Designing a minibinder for a Halomonadaceae cation transporter

The target is a cation transporter from Halomonadaceae.

Target sequence: MSMINTIQAHVIGASRYEVEGIKGAKLIIMNEADPTNDNLFGFQTSTMSAPYEMVDRIRELNPRLPGNLELDVEIRASQGKVTMHAIAVREASVSGRSRQADAKPDAASGKTS

Starting binder: DDENEITFRKRLFEEDGTWWIVLYLRIGGEPGIYELPFKAKTLREVRRKVRDALRQLSELVEEARRQQQ

Predicted structure:
Amino acid sequence: MSMINTIQAHVIGASRYEVEGIKGAKLIIMNEADPTNDNLFGFQTSTMSAPYEMVDRIRELNPRLPGNLELDVEIRASQGKVTMHAIAVREASVSGRSRQADAKPDAASGKTS
Amino acid sequence: DDENEITFRKRLFEEDGTWWIVLYLRIGGEPGIYELPFKAKTLREVRRKVRDALRQLSELVEEARRQQQ
């Protein structure tokens, strides 16, 4: 079973690999640090898996990176872990929607885990 | 010890007659926070979309845990 969502992501870049016939790619994504975490300041990065051909799709799109892109992502359970996998990329439809929740506390809804 | 633990924060706001909830999602063990925006014409609808998404995520966590057994 899987779940598909469209997201806006601040993408730094993408790379791909082929090792022993296994092909894949990764997107490097930048997120603002959680303002409630006293151990972080600035931004942090994460990677998201993608198909090998994603680098070709990004080249065709020719976006300005680092920048916001619209991604379709598949969230799935694989090998005992919940993982995310980018499956499509487009220009951001809400380009540069840099509006963010200013460092507002989110205390009211934090008890669910 | 739970790489499949999911925690989240929500930010609710209204803009130009559209209701938004942005779900800031962390999956245990990963350094990144993912932003899942939801929107609808009414508050009731956007809350339903988020509730449904969280239910689906919970089902994925259960499936991942079964795969570990």

Every structure and binding effect described here is computed rather than measured.

The first mutant changes the binder's E to Y at position 15 (strand 1), R to Y at position 26 (strand 2) and I to S at position 33 (a loop). E15 forms a salt bridge with target R99, R26 grazes target D34, and the I33 backbone hydrogen-bonds to target N31. Computed against the template, meaning the best design so far, the outcome is flat for binding. The salt bridge disappears, perhaps offset by Y26 resting on target D34 and P35 and by a new backbone bond from S33 to target E32. Only improvements are carried forward, so the starting binder remains the template.

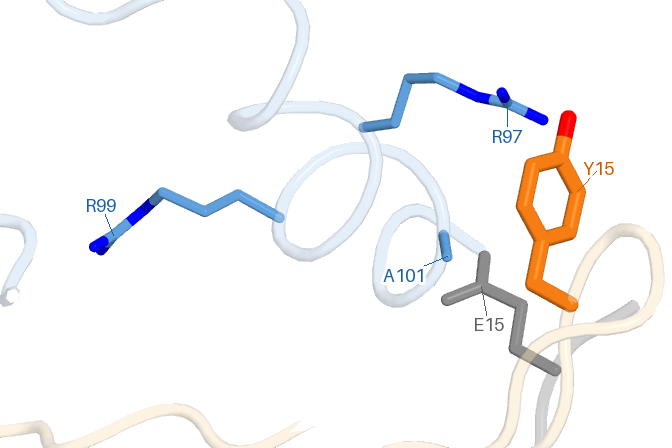
E to Y at position 15 with target R97, R99 and A101, showing the old side chain in gray, the new in orange and target residues in blue. Dashes in these pictures mark polar contacts in a single prediction; the text counts only contacts that most of the models share.

The next mutant has R to H at position 26, P to Q at position 31 (a loop) and E to Y at position 35 (strand 3). The P31 backbone bonds to target Q44, while R26 and E35 only skim the target. When assessed, the binder is predicted to perform like the template. Q31 loses that bond and none of the new residues makes firm contact, suggesting that the bond is dispensable.

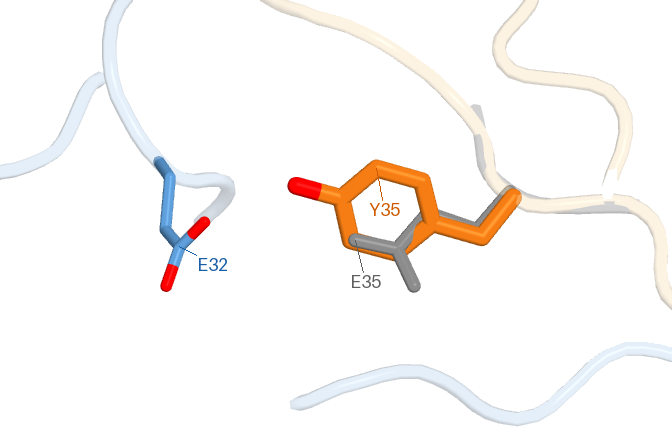
E to Y at position 35, with target E32.

Now take R to I at position 11 (strand 1) and I to V at position 27 (strand 2). R11 brushes target R99 and A101, and I27 lies against target V82. After these substitutions, predicted affinity is on a par with the template. The shorter valine nearly loses target V82, but new contacts between strand 1 and target D106, G110 and K111 may compensate.

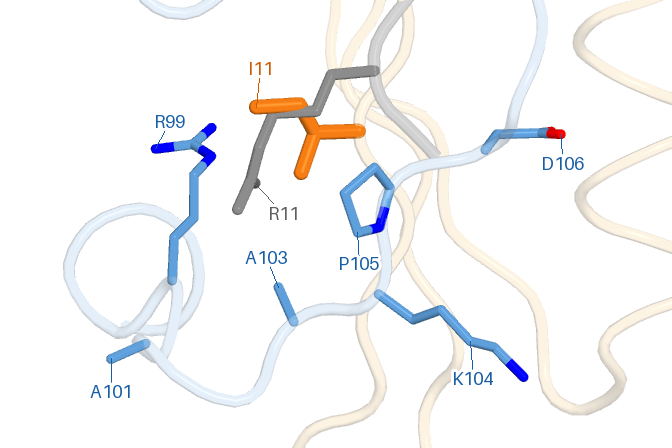
R to I at position 11, with target R99, A101, A103 and K104.

Another mutant combines R to K at position 9 (strand 1), L to E at position 36 (strand 3) and E to R at position 59 (the helix). R9 grazes target T36, L36 rests on target I7, and E59 on target M1. The computed outcome is strongly negative for binding relative to the template. No reliable bound arrangement emerges. A plausible cause is the cost of burying a charged glutamate against the hydrophobic target I7, although this substitution is not tested alone.

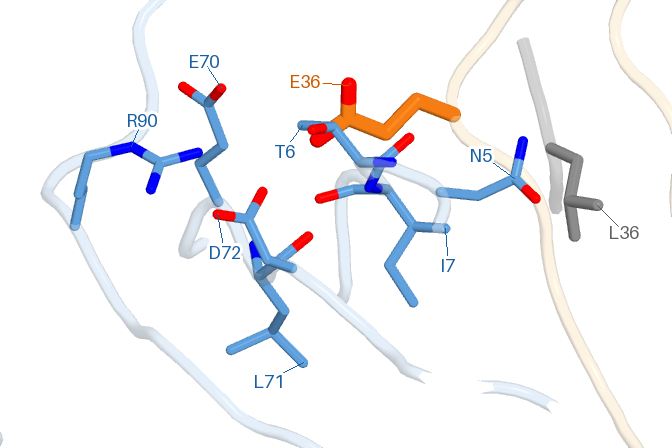
L to E at position 36, overlaid on the template's pose, with target N5, T6 and I7.

Consider E to S at position 3 (a loop), R to K at position 26 and L to I at position 57 (the helix). E3 contacts target K81, R26 skims target D34, and L57 meets target M3 and I75. The modelled binder performs like the template. S3 and K26 make no lasting contact, and I57 keeps only target M3, which suggests some tolerance in hydrophobic shape here.

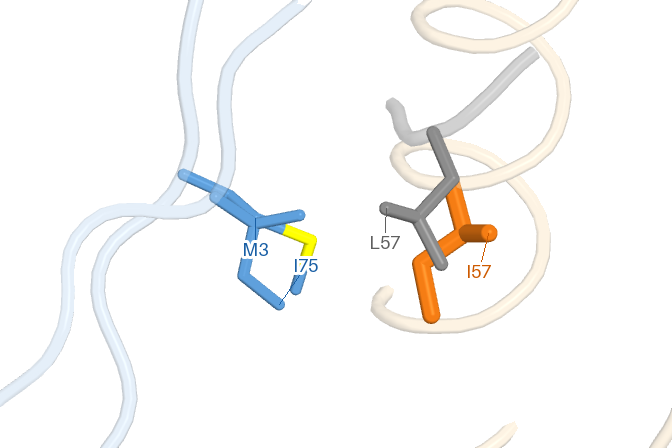
L to I at position 57, with target M3 and I75.

Two loop substitutions follow, N to Y at position 4 and P to Q at position 31. N4 hydrogen-bonds to the backbone of target G80 and V82 and touches target K81, while P31 bonds to target Q44. The binder is expected to match the template in affinity. Y4 retains only the K81 contact, but a new backbone bond from binder E3 to target V82 may make up the difference. This time Q31 preserves the backbone bond to target Q44.

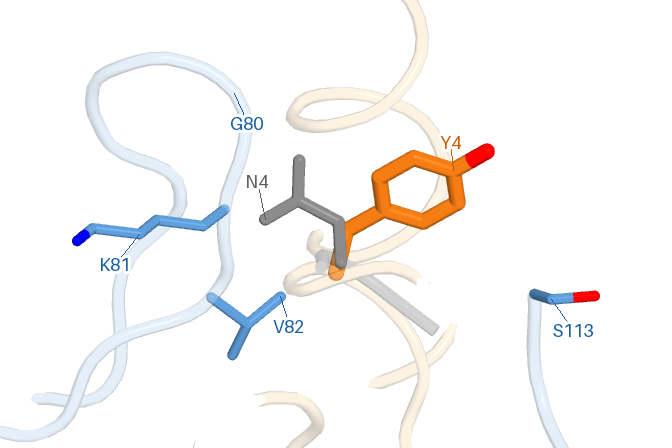
N to Y at position 4, with target G80, K81 and V82.

The next mutant carries F to M at position 8 (strand 1), A to R at position 53 (the helix) and E to S at position 59. F8 brushes target S109 and T112, A53 grazes target M3, and E59 contacts target M1. Against the template, the computed outcome is negative for binding. R53 presses on target M3 and hydrogen-bonds to target N5, M8 loses contact, S59 stays on target M1, and the binder shifts. The bulky arginine may displace the helix, so an added hydrogen bond need not help.

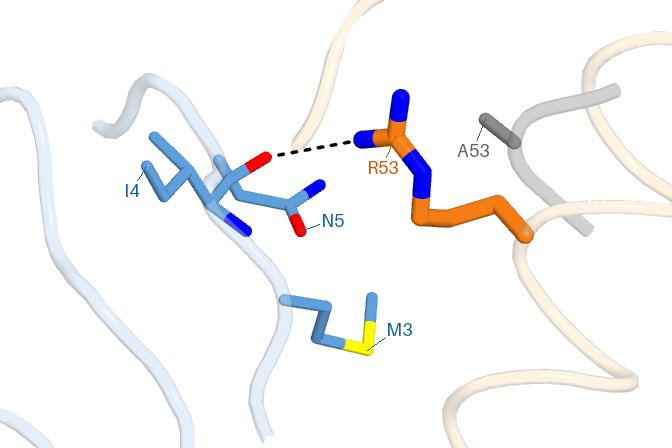
A to R at position 53, with target M3, I4 and N5.

Now change K to H at position 10 (strand 1) and Y to F at position 34 (strand 3). K10 lightly touches target D106, and Y34 sits against target M48 and M84. On assessment, predicted performance equals the template's. H10 gains a backbone bond to target A108. F34 keeps both methionine contacts, implying that the ring matters more than its hydroxyl.

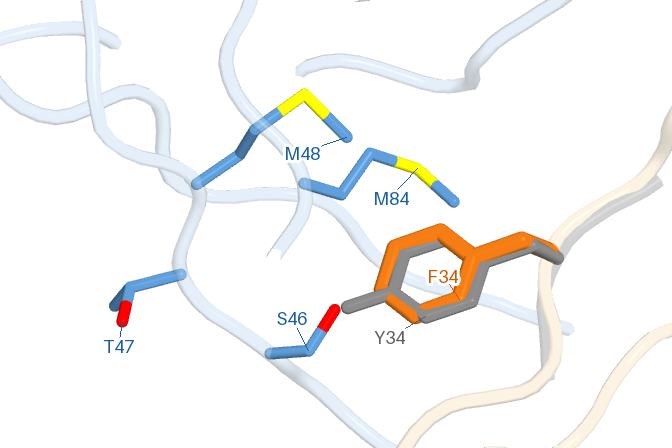
Y to F at position 34, with target S46, M48 and M84.

Another mutant pairs F to M at position 38 (strand 3) with Q to E at position 67 (the helix). F38 skims target N5, and Q67 hydrogen-bonds to the backbone of target A77, Q79 and G80. After these substitutions, the binder is predicted to lose affinity relative to the template. It shifts, and E67 loses the bond to target A77, while M38 remains peripheral. Glutamate cannot donate hydrogen bonds to backbone carbonyls as glutamine can, which may contribute.

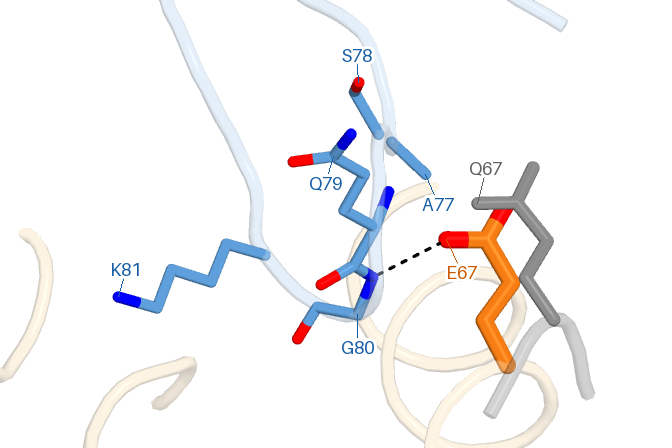
Q to E at position 67, with target A77, Q79 and G80.

Take F to L at position 13 (strand 1), Y to D at position 34 and E to Y at position 35. F13 rests on target R99, Y34 on target M48 and M84, and E35 grazes target I7 and Q8. Computed against the template, the result is strongly negative for binding. D34 leaves the methionines, the binder moves, and its N4 loses hold of target G80, K81 and V82. L13 forms a backbone bond to target R99, and Y35 meets target N31. The likeliest problem is a small, charged aspartate where either aromatic ring covers a hydrophobic patch.

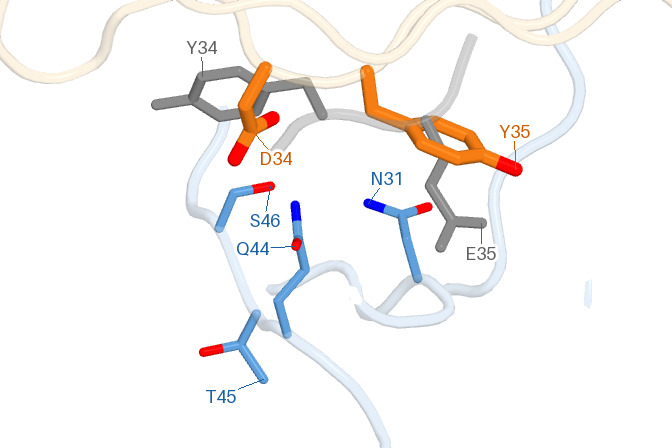
Y to D at position 34 and E to Y at position 35, with the template overlaid on the new pose beside target N31, Q44 and S46.

Next come F to R at position 8 and E to S at position 63 (the helix). F8 brushes target S109 and T112, and E63 contacts target A77. The binder is predicted to perform like the template. Its placement shifts, R8 finds no stable partner, and S63 meets target M1 instead. Neither original side chain appears essential.

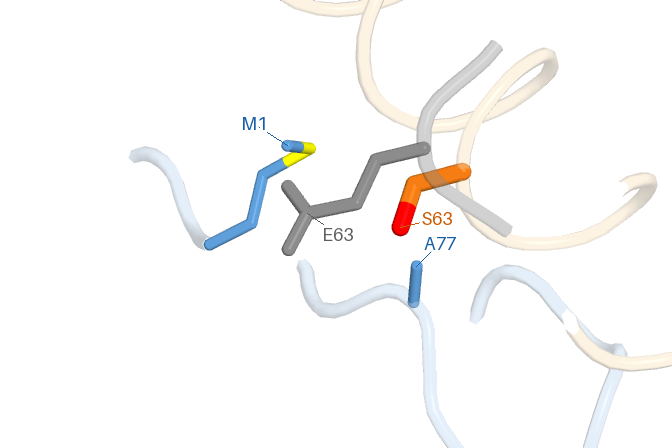
E to S at position 63, with target M1 and A77.

The following mutant has R to I at position 11, E to R at position 59 and E to N at position 63. R11 skims target R99 and A101, while the glutamates contact target M1 and A77, respectively. Expected affinity stays level with the template. None of the new residues makes firm contact. Tolerance of R59 here strengthens the suspicion that E36 explains the earlier loss in the mutant carrying both.

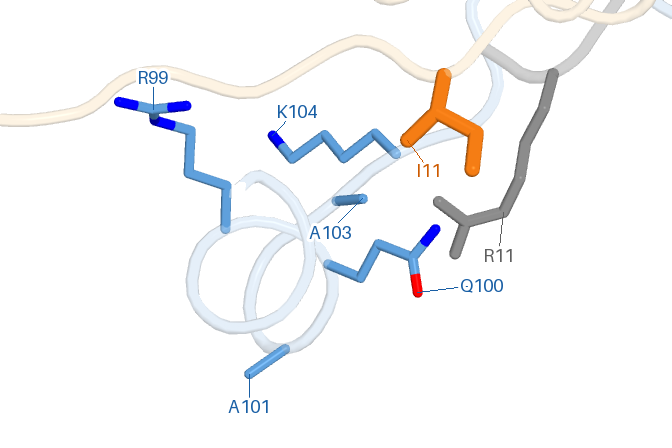
R to I at position 11, with target R99, Q100 and A101.

Consider T to V at position 7 (strand 1) and D to E at position 52 (the helix), where neither residue consistently touches the target. The computed outcome is flat for binding against the template. The replacements also make no lasting contact, which probably explains the result.

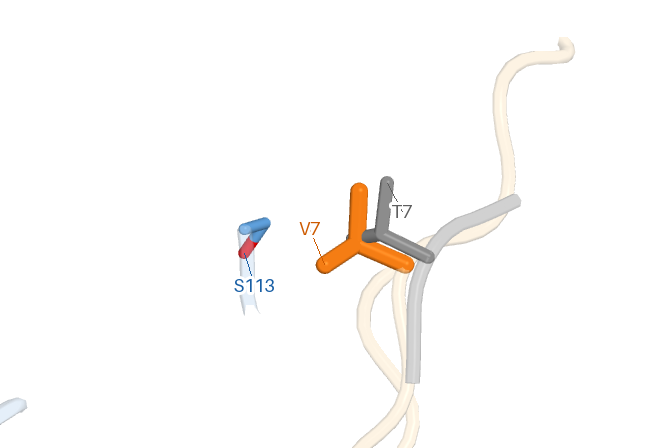
T to V at position 7, with target S113.

Now change F to L at position 8, which grazes target S109 and T112, and E to R at position 63, which rests on target A77. When assessed, the modelled binder matches the template. L8 has no steady partner, and R63 reaches target M1 and A77. That may offset binder L57 losing target M3 and I75.

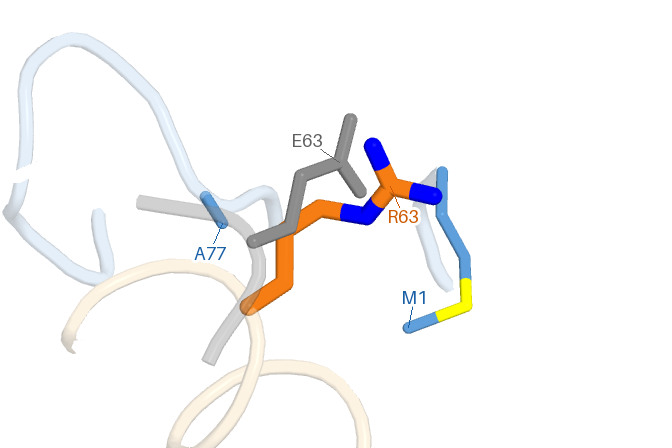
E to R at position 63, with target M1 and A77.

Another mutant combines E to D at position 5 (a loop), E to R at position 35 and A to H at position 64 (the helix). E5 has no stable contact, E35 skims target I7 and Q8, and A64 sits against target G80 and K81. After these substitutions, predicted affinity falls far below the template's. The binder cannot be placed with confidence. Histidine may be too large for the space alanine occupies, though the charge reversal at position 35 could also matter.

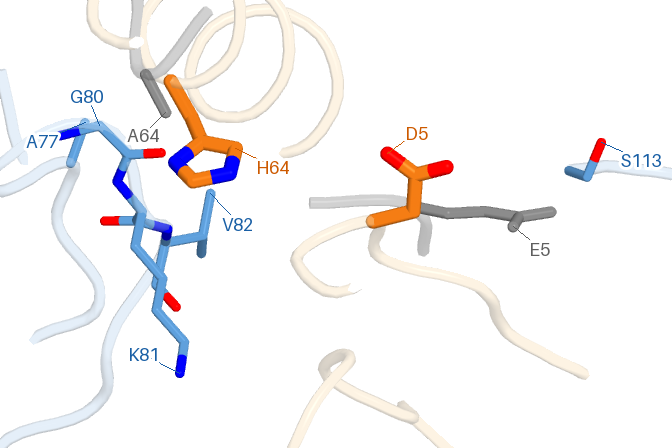
A to H at position 64 and E to D at position 5, overlaid on the template's pose, with target G80, K81 and S113.

Take F to Y at position 13 and L to I at position 60 (the helix). F13 contacts target R99, and L60 lies among target M1, M3, I75 and R76. Computed against the template, the outcome is positive for binding. I60 keeps those neighbours and adds target S2, A77 and V82, while Y13 hydrogen-bonds to the backbone of target G96. Binder E35 also gains a backbone bond to target Q8. Isoleucine's branching may fit this surface better, but neither substitution is isolated. Binder Q67 loses its bond to target A77, so that loss alone is unlikely to explain the E67 mutant. Both substitutions enter the template.

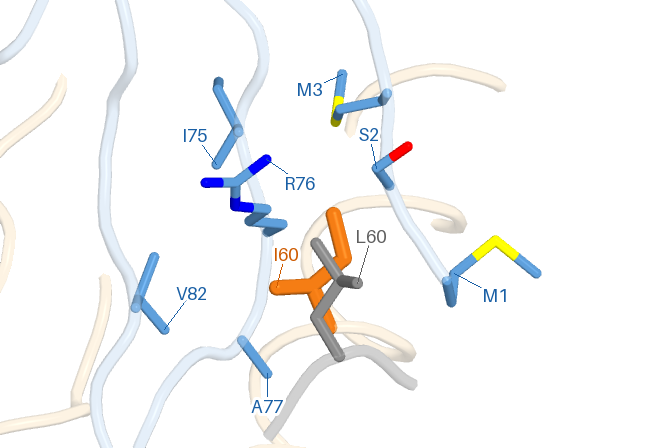
L to I at position 60, with target M1, S2, M3, I75, R76, A77 and V82.

On this template, change F to Y at position 8, G to V at position 32 (a loop) and L to M at position 36. Here F8 rests on target S109 and G110, G32 grazes target N31 and E32, and L36 contacts target N5 and I7. The binder is predicted to outperform the template. Y8 forms a backbone bond to target G110, V32 settles on target T45 and S46, and M36 keeps leucine's partners. Binder Y34 also regains target M48, a contact missing from the template. Added packing from valine and the flexible, nonpolar methionine may each help, though their shares cannot be separated. All three substitutions are kept.

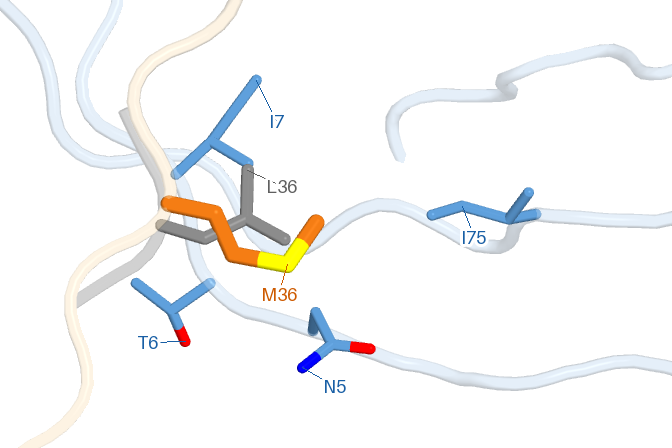
L to M at position 36, with target N5, T6, I7 and I75.

This mutant is the best design overall and is predicted to bind far better than the start. It carries Y8, Y13, V32, M36 and I60.

Final binder: DDENEITYRKRLYEEDGTWWIVLYLRIGGEPVIYEMPFKAKTLREVRRKVRDALRQLSEIVEEARRQQQ

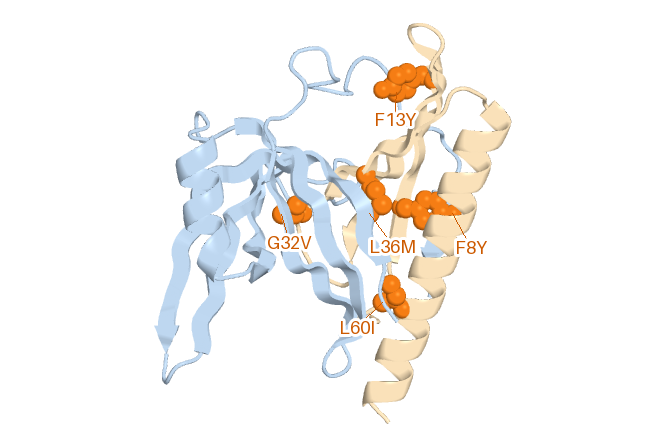
The final complex, with the target in pale blue, the binder in pale orange and side chains that differ from the start as orange spheres.

For this target, the predictions favor hydrophobic packing bordered by hydrogen bonds to the target backbone. On the binder's helix, they favor aliphatic residues at positions 57 and 60, facing target M3 and I75, a small residue at 64, and glutamine at 67 beside target Q79 and G80. On strand 3, they favor an aromatic ring at 34 against target M48 and M84 and a nonpolar side chain at 36 against target I7. The best design also has V32 on target T45 and S46, with N4 and Q68 bonding to the backbone of target G80.

Binder positions 8, 26, 59 and 63 appear tolerant. The predictions argue against acidic residues at 34, 36 and 67 and bulky ones at 53 and 64, although each of these warnings is inferred from a mutant with several substitutions.